Q: Which surface does this minibinder cover? The target is an Activator of Hsp90 ATPase 1 family protein from Cytophagales.

Target sequence: MSNKLTLKTSVLIQASVSEVWDALTNPVPVKAYFFGTNLLTDWTVGDPIRFTGVWDGGAYEDKGMVPAFVPERYLSYNYWSSFSGMEDVPEHYVAIAYIVESVEQGTQLTVTQNKRKDEEAWAHSEKSRQILLAEMKKLLGK

Starting binder: QKLLTRKEAYLAMAAVEESPNFPEILERLKKGETYIEYIEDPEGTIFRAHYYLEDDIVHYNVERVN

Computed backbone of the complex, before any changes:
Amino acid sequence: MSNKLTLKTSVLIQASVSEVWDALTNPVPVKAYFFGTNLLTDWTVGDPIRFTGVWDGGAYEDKGMVPAFVPERYLSYNYWSSFSGMEDVPEHYVAIAYIVESVEQGTQLTVTQNKRKDEEAWAHSEKSRQILLAEMKKLLGK
Amino acid sequence: QKLLTRKEAYLAMAAVEESPNFPEILERLKKGETYIEYIEDPEGTIFRAHYYLEDDIVHYNVERVN
């Protein structure tokens, strides 16, 4: 297998397509639901996208570009994280795509991404999960 | 199956993506097994993540079970 792994998930959300799409693309709900993260993009195909914020007391930046954006249907971007521990080169960018679909019970959200398989990347994931769960507790505890 | 709110969906997907068990999960999937992980959020909501490998794609589907 290559050194990258494709991951795909699907969830059924009790909200309209427009509401789910807004949560993915609008900096206001992103900041509210994603622990103060600043989403910086104009969602123009070919233009930059950045996510910035503070994680575990340290500033971070995820940065990349937007290869696709179809309102209320499909978007994709790639990114490199300052927390990745890897050099900022194209081979180290993660590609992610979101598909939203209206279904009888709500909205189905499908997420596809690639990630590196190596141990260093997964060590970051373990620490990040512990921090994420602690921040989730603060956010939900309000 | 129980529907997720927007907030629950976001939290569940992020928690699955950051699973500390993923190296073990991937090892089992490569052997042809499936894997189920239960994740509890701080409010006591329990999510079930079901992992399987198909066409070199790791699928993980998340649903609320309580």

A: It covers the target's first strand and the largely nonpolar surface between that strand and the neighbouring helices. The binder's first helix lies on this surface, while its third strand and opening loop form backbone hydrogen bonds along the target's edge. Every structure here, and every gain, loss or tie in binding, is a computed estimate rather than a measurement.

Q: So if I change binder Ser19 to Asp, does binding go down?

A: No, it is predicted to hold steady. This loop residue trades a hydrogen bond to target Arg129 for a salt bridge. Binder Glu37 loses its own bridge to that arginine, so the effects may cancel. The starting design remains the current lead, our point of comparison until a mutant beats it.

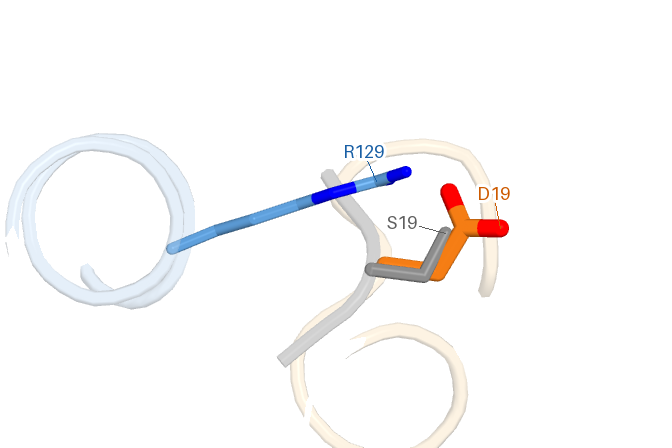
Ser19 to Asp beside target Arg129, with the old side chain gray, the new one orange and the target residue blue. In every panel, a dashed line is a polar contact in that particular model; a bond that most other predictions lack is treated as absent in the text.

Q: How does the Asp56 to Tyr substitution alter the interaction?

A: The predicted interaction is diminished. Asp56, in a loop, only grazes target Thr6, and the mutant cannot be placed reliably, so the contacts leave the loss unexplained.

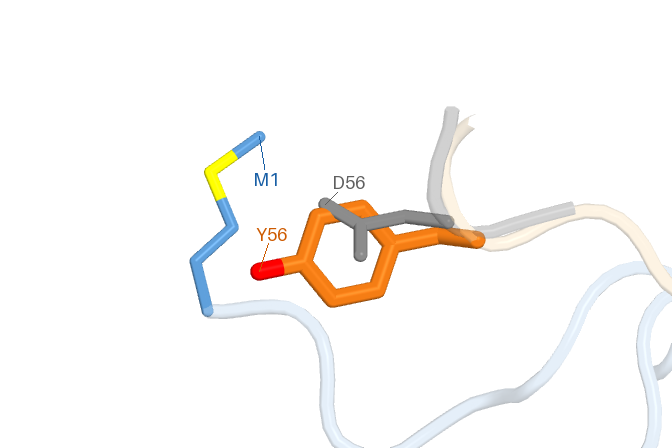
Asp56 to Tyr, shown with target Met1.

Q: Briefly: Glu37 to Tyr and binding?

A: Impairs it, by prediction. Glu37, on the binder's first strand, pairs with target Arg129, and the mutant's placement is uncertain. Tyrosine cannot form that salt bridge, but the Asp19 mutant loses it without cost, so the ring's bulk may also matter.

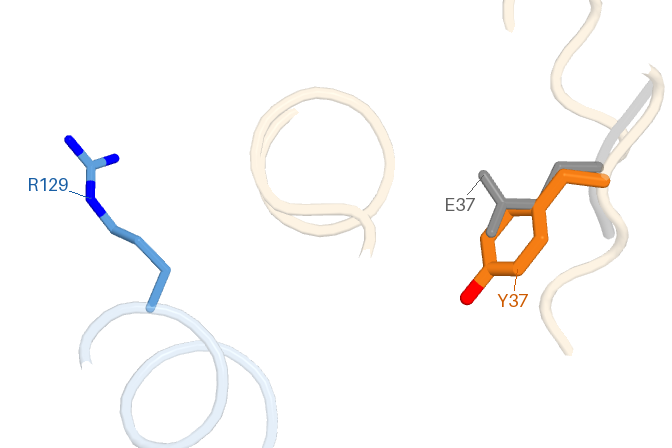
Glu37 to Tyr, shown with target Arg129.

Q: If I introduce Thr5 to Ile, does binding go down?

A: Yes, predicted binding drops. Thr5 hardly reaches target Ile13, and the mutant has no dependable bound arrangement. Threonine just before a helix often caps it with its hydroxyl, so the cost may lie in the binder's own structure.

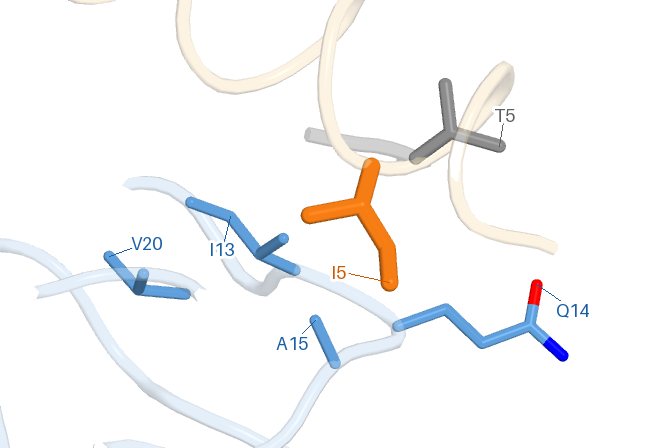
Thr5 to Ile, overlaid on the current lead's pose, with target Ile13, Gln14, Ala15 and Val20.

Q: State how Leu4 to Ser alters the interaction.

A: The modelled interaction is greatly diminished. In the opening loop, Leu4 rests against target Val11 while its backbone bonds to target Leu12 and Gln14. Where the mutant sits is unclear, but small, polar serine probably gives up the nonpolar contact that steadies this pairing.

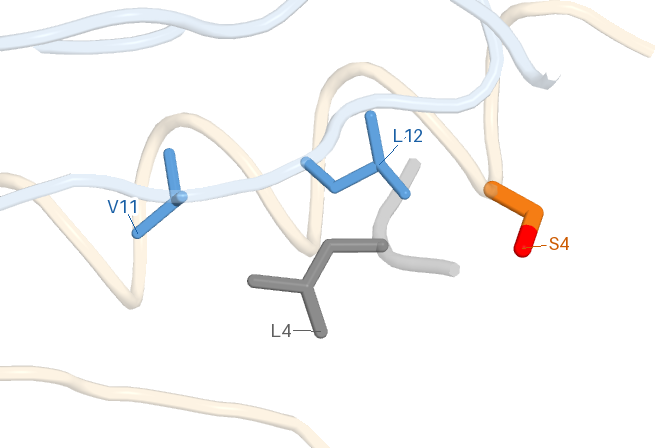
Leu4 to Ser, overlaid on the current lead's pose, with target Val11 and Leu12.

Q: Briefly: Ala9 to Ile and binding?

A: Impairs it severely in the prediction. Ala9, in the first helix, sets its methyl group against target Ile13. No trustworthy complex emerges with isoleucine, which suggests too little room for a branched side chain.

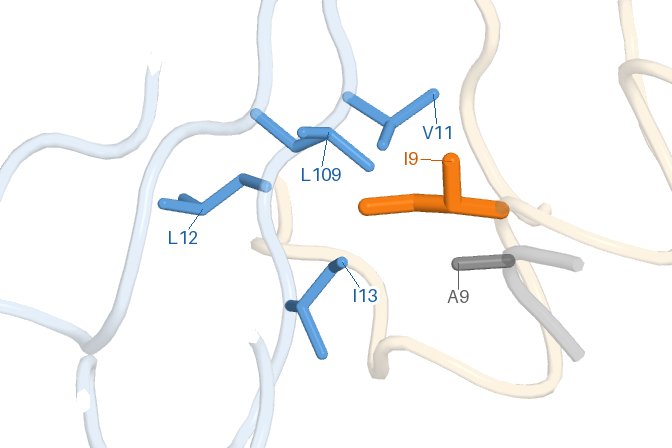
Ala9 to Ile, overlaid on the current lead's pose, with target Val11, Leu12, Ile13 and Leu109.

Q: So if I change Glu43 to Leu, does binding go down?

A: No, it is expected to stay about level. Either loop residue touches target Leu140. Leucine is the closer chemical match, but binder Pro42 loses contact with that same residue, perhaps offsetting any gain.

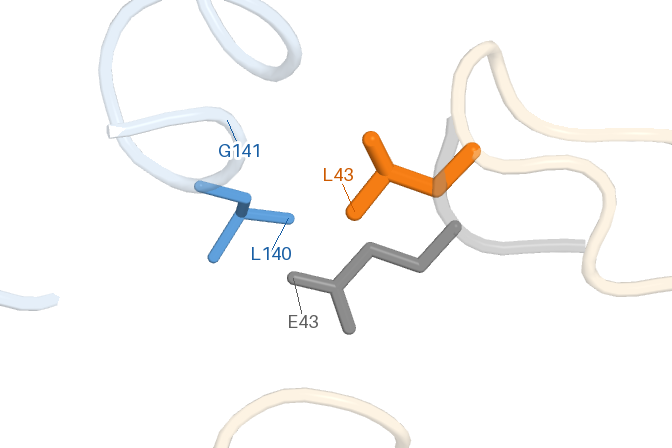
Glu43 to Leu, shown with target Leu140 and Gly141.

Q: How does Leu11 to Tyr alter the interaction?

A: The predicted interaction is greatly enhanced. Leu11, in the first helix, meets target Met136, whereas tyrosine also reaches Leu132 and Leu133 on the same target helix. The broad ring probably covers this nonpolar patch more fully. Elsewhere, the backbone of binder Ala15 gains a hydrogen bond to target Arg129, while binder Ser19 and Glu17 lose theirs to target Arg129 and Gln113, respectively. This mutant becomes the current lead.

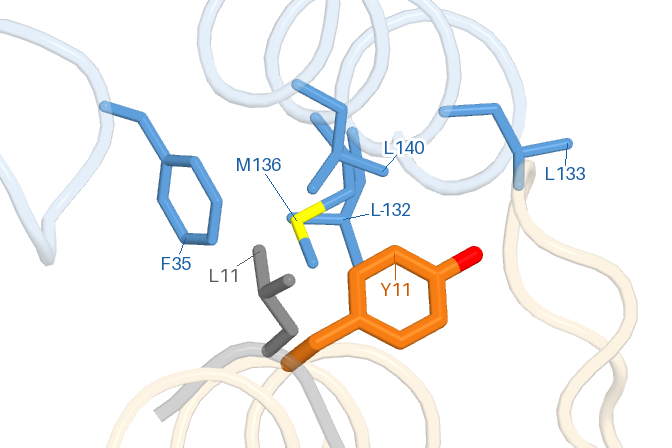
Leu11 to Tyr, shown with target Phe35, Leu132, Leu133, Met136 and Leu140.

Q: Briefly, with Tyr11 in place: Thr5 to Phe and binding?

A: Impairs it sharply, as computed, leaving the binder's position in doubt. Threonine's faint contact with target Ile13 explains little. Like isoleucine, though, phenylalanine lacks a hydroxyl, which fits the proposed helix cap.

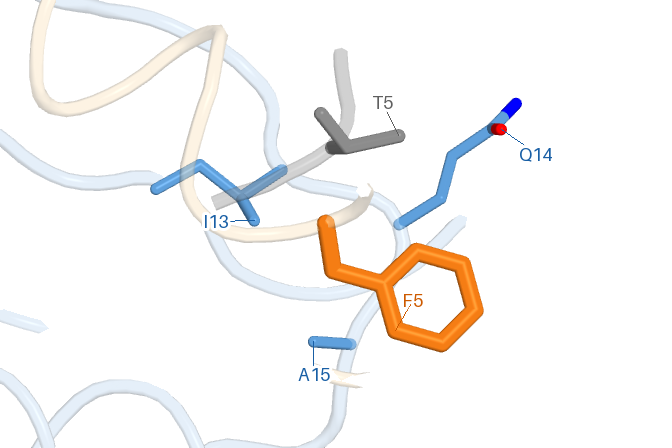
Thr5 to Phe, shown with target Ile13, Gln14 and Ala15.

Q: If I introduce Ala9 to Ile into this lead, does binding go down?

A: Yes, predicted binding again drops steeply, with no reliable placement. Tyr11 apparently cannot compensate for crowding where alanine meets target Ile13.

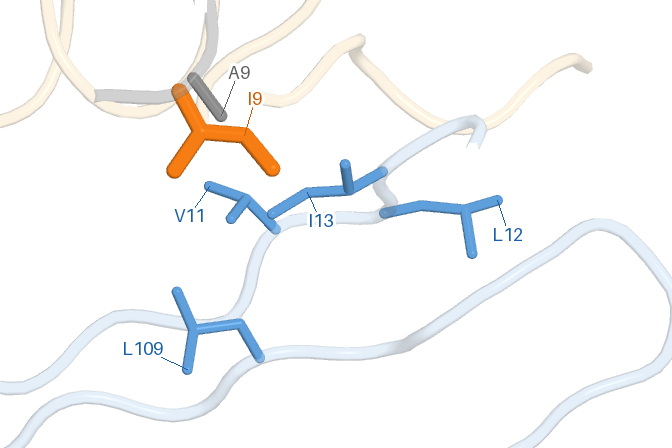
Ala9 to Ile, overlaid on the Tyr11 design's pose, with target Val11, Leu12, Ile13 and Leu109.

Q: State how His59 to Thr alters the interaction.

A: It leaves the modelled interaction essentially unaltered. His59, on the third strand, lies against target Lys8, which threonine only brushes. That side-chain contact seems dispensable.

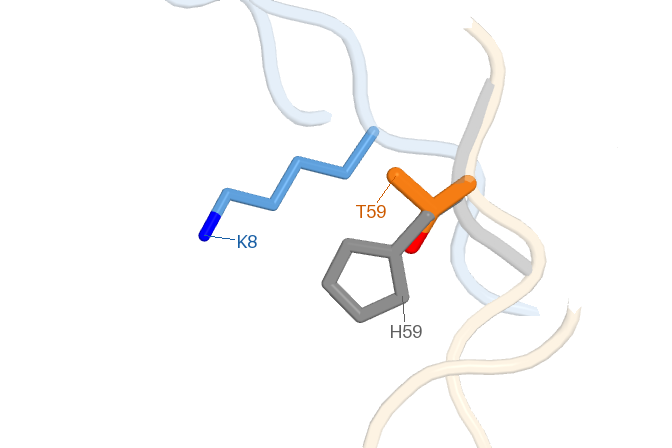
His59 to Thr, shown with target Lys8.

Q: Briefly: Ala9 to Phe and binding?

A: Impairs it heavily, by prediction. The ring contacts target Val11 and Leu109 instead of Ile13, and binder Arg6 loses touch with target Ile13, Ala15 and Glu19. The added bulk plausibly pries the start of the helix away.

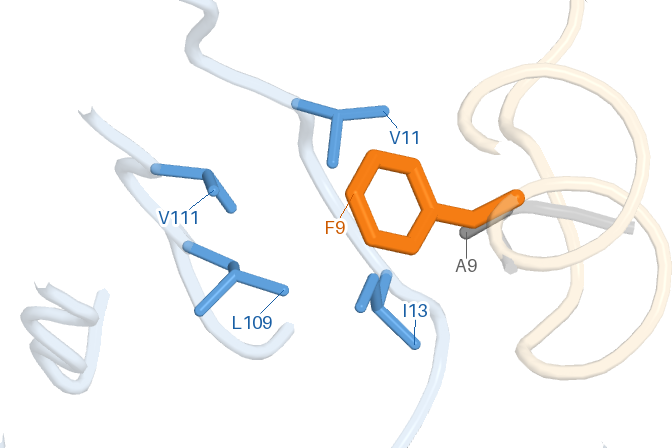
Ala9 to Phe, shown with target Val11, Ile13, Leu109 and Val111.

Q: So if I change Val62 to Trp, does binding go down?

A: Yes, computed binding falls a long way. Val62, on the third strand, skims target Val11, while tryptophan presses against target Thr9 and Val11. Despite some new contacts elsewhere, binder Arg6 parts from target Ile13, Glu19 and Val20, suggesting that the large ring disturbs how the helix sits.

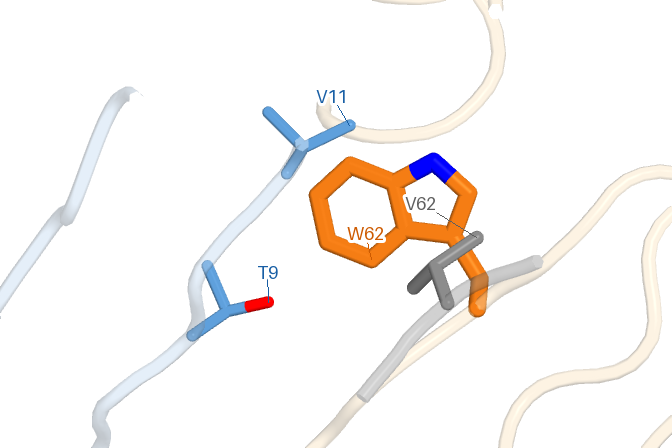
Val62 to Trp, shown with target Thr9 and Val11.

Q: How does the Arg6 to Ile substitution alter the interaction?

A: The predicted interaction is enhanced. At the start of the first helix, isoleucine gives up arginine's hydrogen bond to target Tyr33 and its contact with target Ile13. It still touches target Ala15, Glu19, Val20 and Tyr33, and adds Ala23. A compact hydrophobic group likely suits this mostly nonpolar site. Binder Tyr10 also gains a hydrogen bond to the backbone of target Ala23, and binder Glu17 regains its bond to target Gln113, though binder Glu37 loses its salt bridge. The current lead now carries Ile6 and Tyr11.

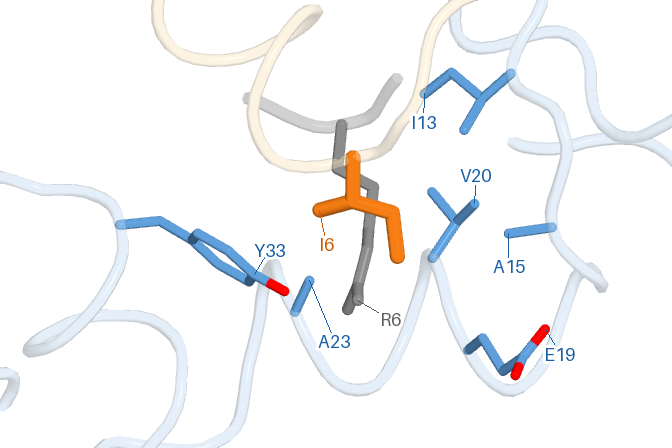
Arg6 to Ile, shown with target Ile13, Ala15, Glu19, Val20, Ala23 and Tyr33.

Q: Briefly: Tyr60 to Val and binding?

A: Improves it, as modelled. This third-strand residue keeps its contacts with target Leu7 and Thr9 and its backbone pairing with target Lys8. It loses packing against that lysine and a hydrogen bond to target Thr9, but gains backbone pairing with target Ser10. Valine favors strands, and its smaller size may let the two chains pair further along. Binder Glu37 recovers its salt bridge, while binder Glu17 now touches target Gln113 without a hydrogen bond. Val60 joins the current lead.

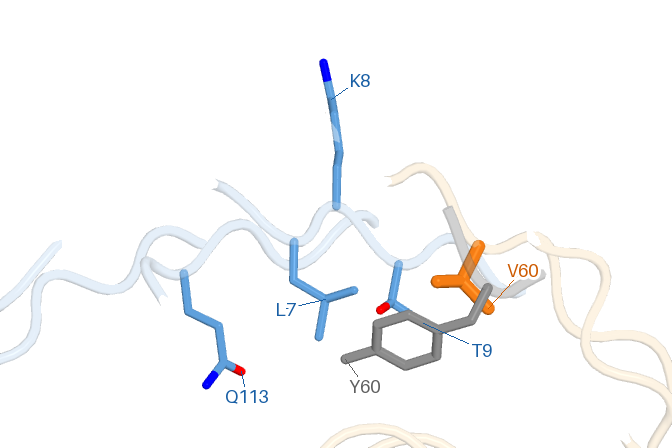
Tyr60 to Val, shown with target Leu7, Lys8, Thr9 and Gln113.

Q: If I introduce Met13 to Ile, does binding go down?

A: No, it holds steady in the prediction. From the first helix, methionine touches target Leu109 and Val111, while isoleucine touches target Val11 and Val111. This looks like an even exchange of nonpolar contacts, and Met13 stays.

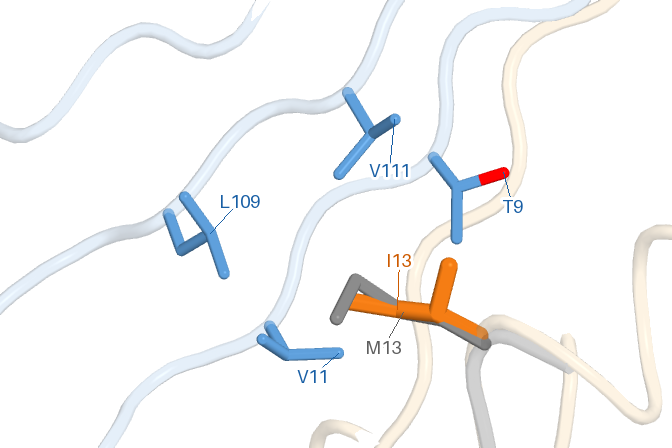
Met13 to Ile, shown with target Thr9, Val11, Leu109 and Val111.

Q: State how Lys30 to Glu alters the interaction.

A: The computed interaction is about the same. Lys30, in the second helix, has no lasting contact with the target, and glutamate only just reaches target Lys117. The charges are complementary, but probably too loosely associated to matter. The lead keeps Lys30.

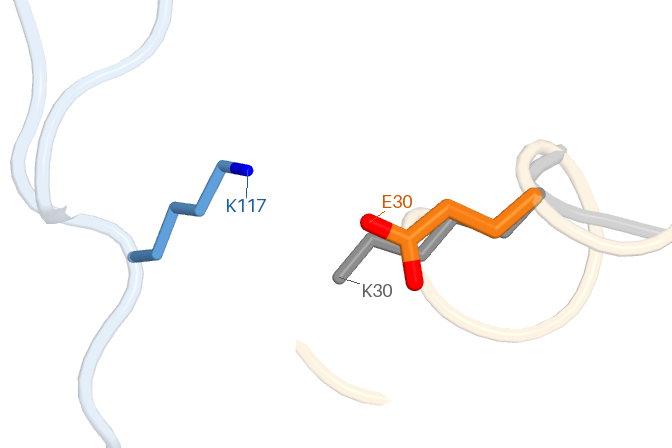
Lys30 to Glu, shown with target Lys117.

Q: Briefly: Glu18 to Trp and binding?

A: No appreciable effect is predicted. Glu18, at the end of the first helix, hydrogen-bonds to target Ser128. Tryptophan instead spreads over target Ser128, Arg129 and Leu132. Binder Tyr11 and Ala14 lose contact with that leucine, and binder Ala15 loses its bond to the arginine, so the ring may merely take over its neighbours' surface. The substitution is not kept.

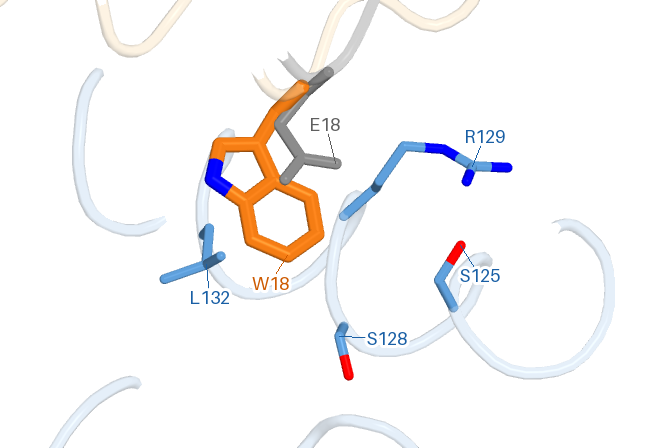
Glu18 to Trp, shown with target Ser125, Ser128, Arg129 and Leu132.

Q: Which design comes out best overall?

A: The one combining Leu11 to Tyr, Arg6 to Ile and Tyr60 to Val. It is predicted to bind far better than the start, and its interface is modelled with confidence.

Final binder: QKLLTIKEAYYAMAAVEESPNFPEILERLKKGETYIEYIEDPEGTIFRAHYYLEDDIVHVNVERVN

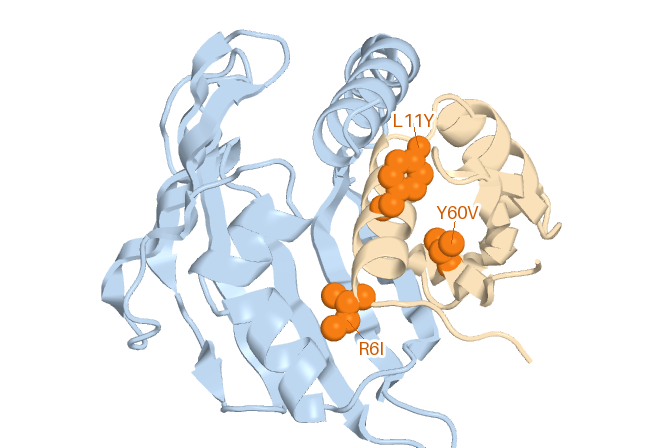
The whole final complex, with the target pale blue, the binder pale orange and the substituted side chains Ile6, Tyr11 and Val60 as orange spheres.

Q: What does this target want from a binder?

A: The predictions favor a closely fitted, mostly nonpolar helix face. On the binder, that means a compact hydrophobic residue at position 6 near target Val20 and Ala23, a small one at 9 against target Ile13, and an aromatic at 11 over target Leu132 and Met136. Position 13 accepts methionine or isoleucine. Binder Tyr10 lies against target Tyr33 and Phe34, though no mutant tests it.

They also favor backbone pairing along the target's first strand, supported by leucine at binder position 4 and valines at 58, 60 and 62. Binder positions 18, 19, 30, 43 and 59 tolerate the substitutions described without a predicted gain. The changes to avoid are bulk at 9 or 62, a small polar residue at 4, hydrophobic replacements for Thr5, and tyrosine in place of Glu37 or Asp56. Extra contact appears to help only when the rest of the binder can stay seated.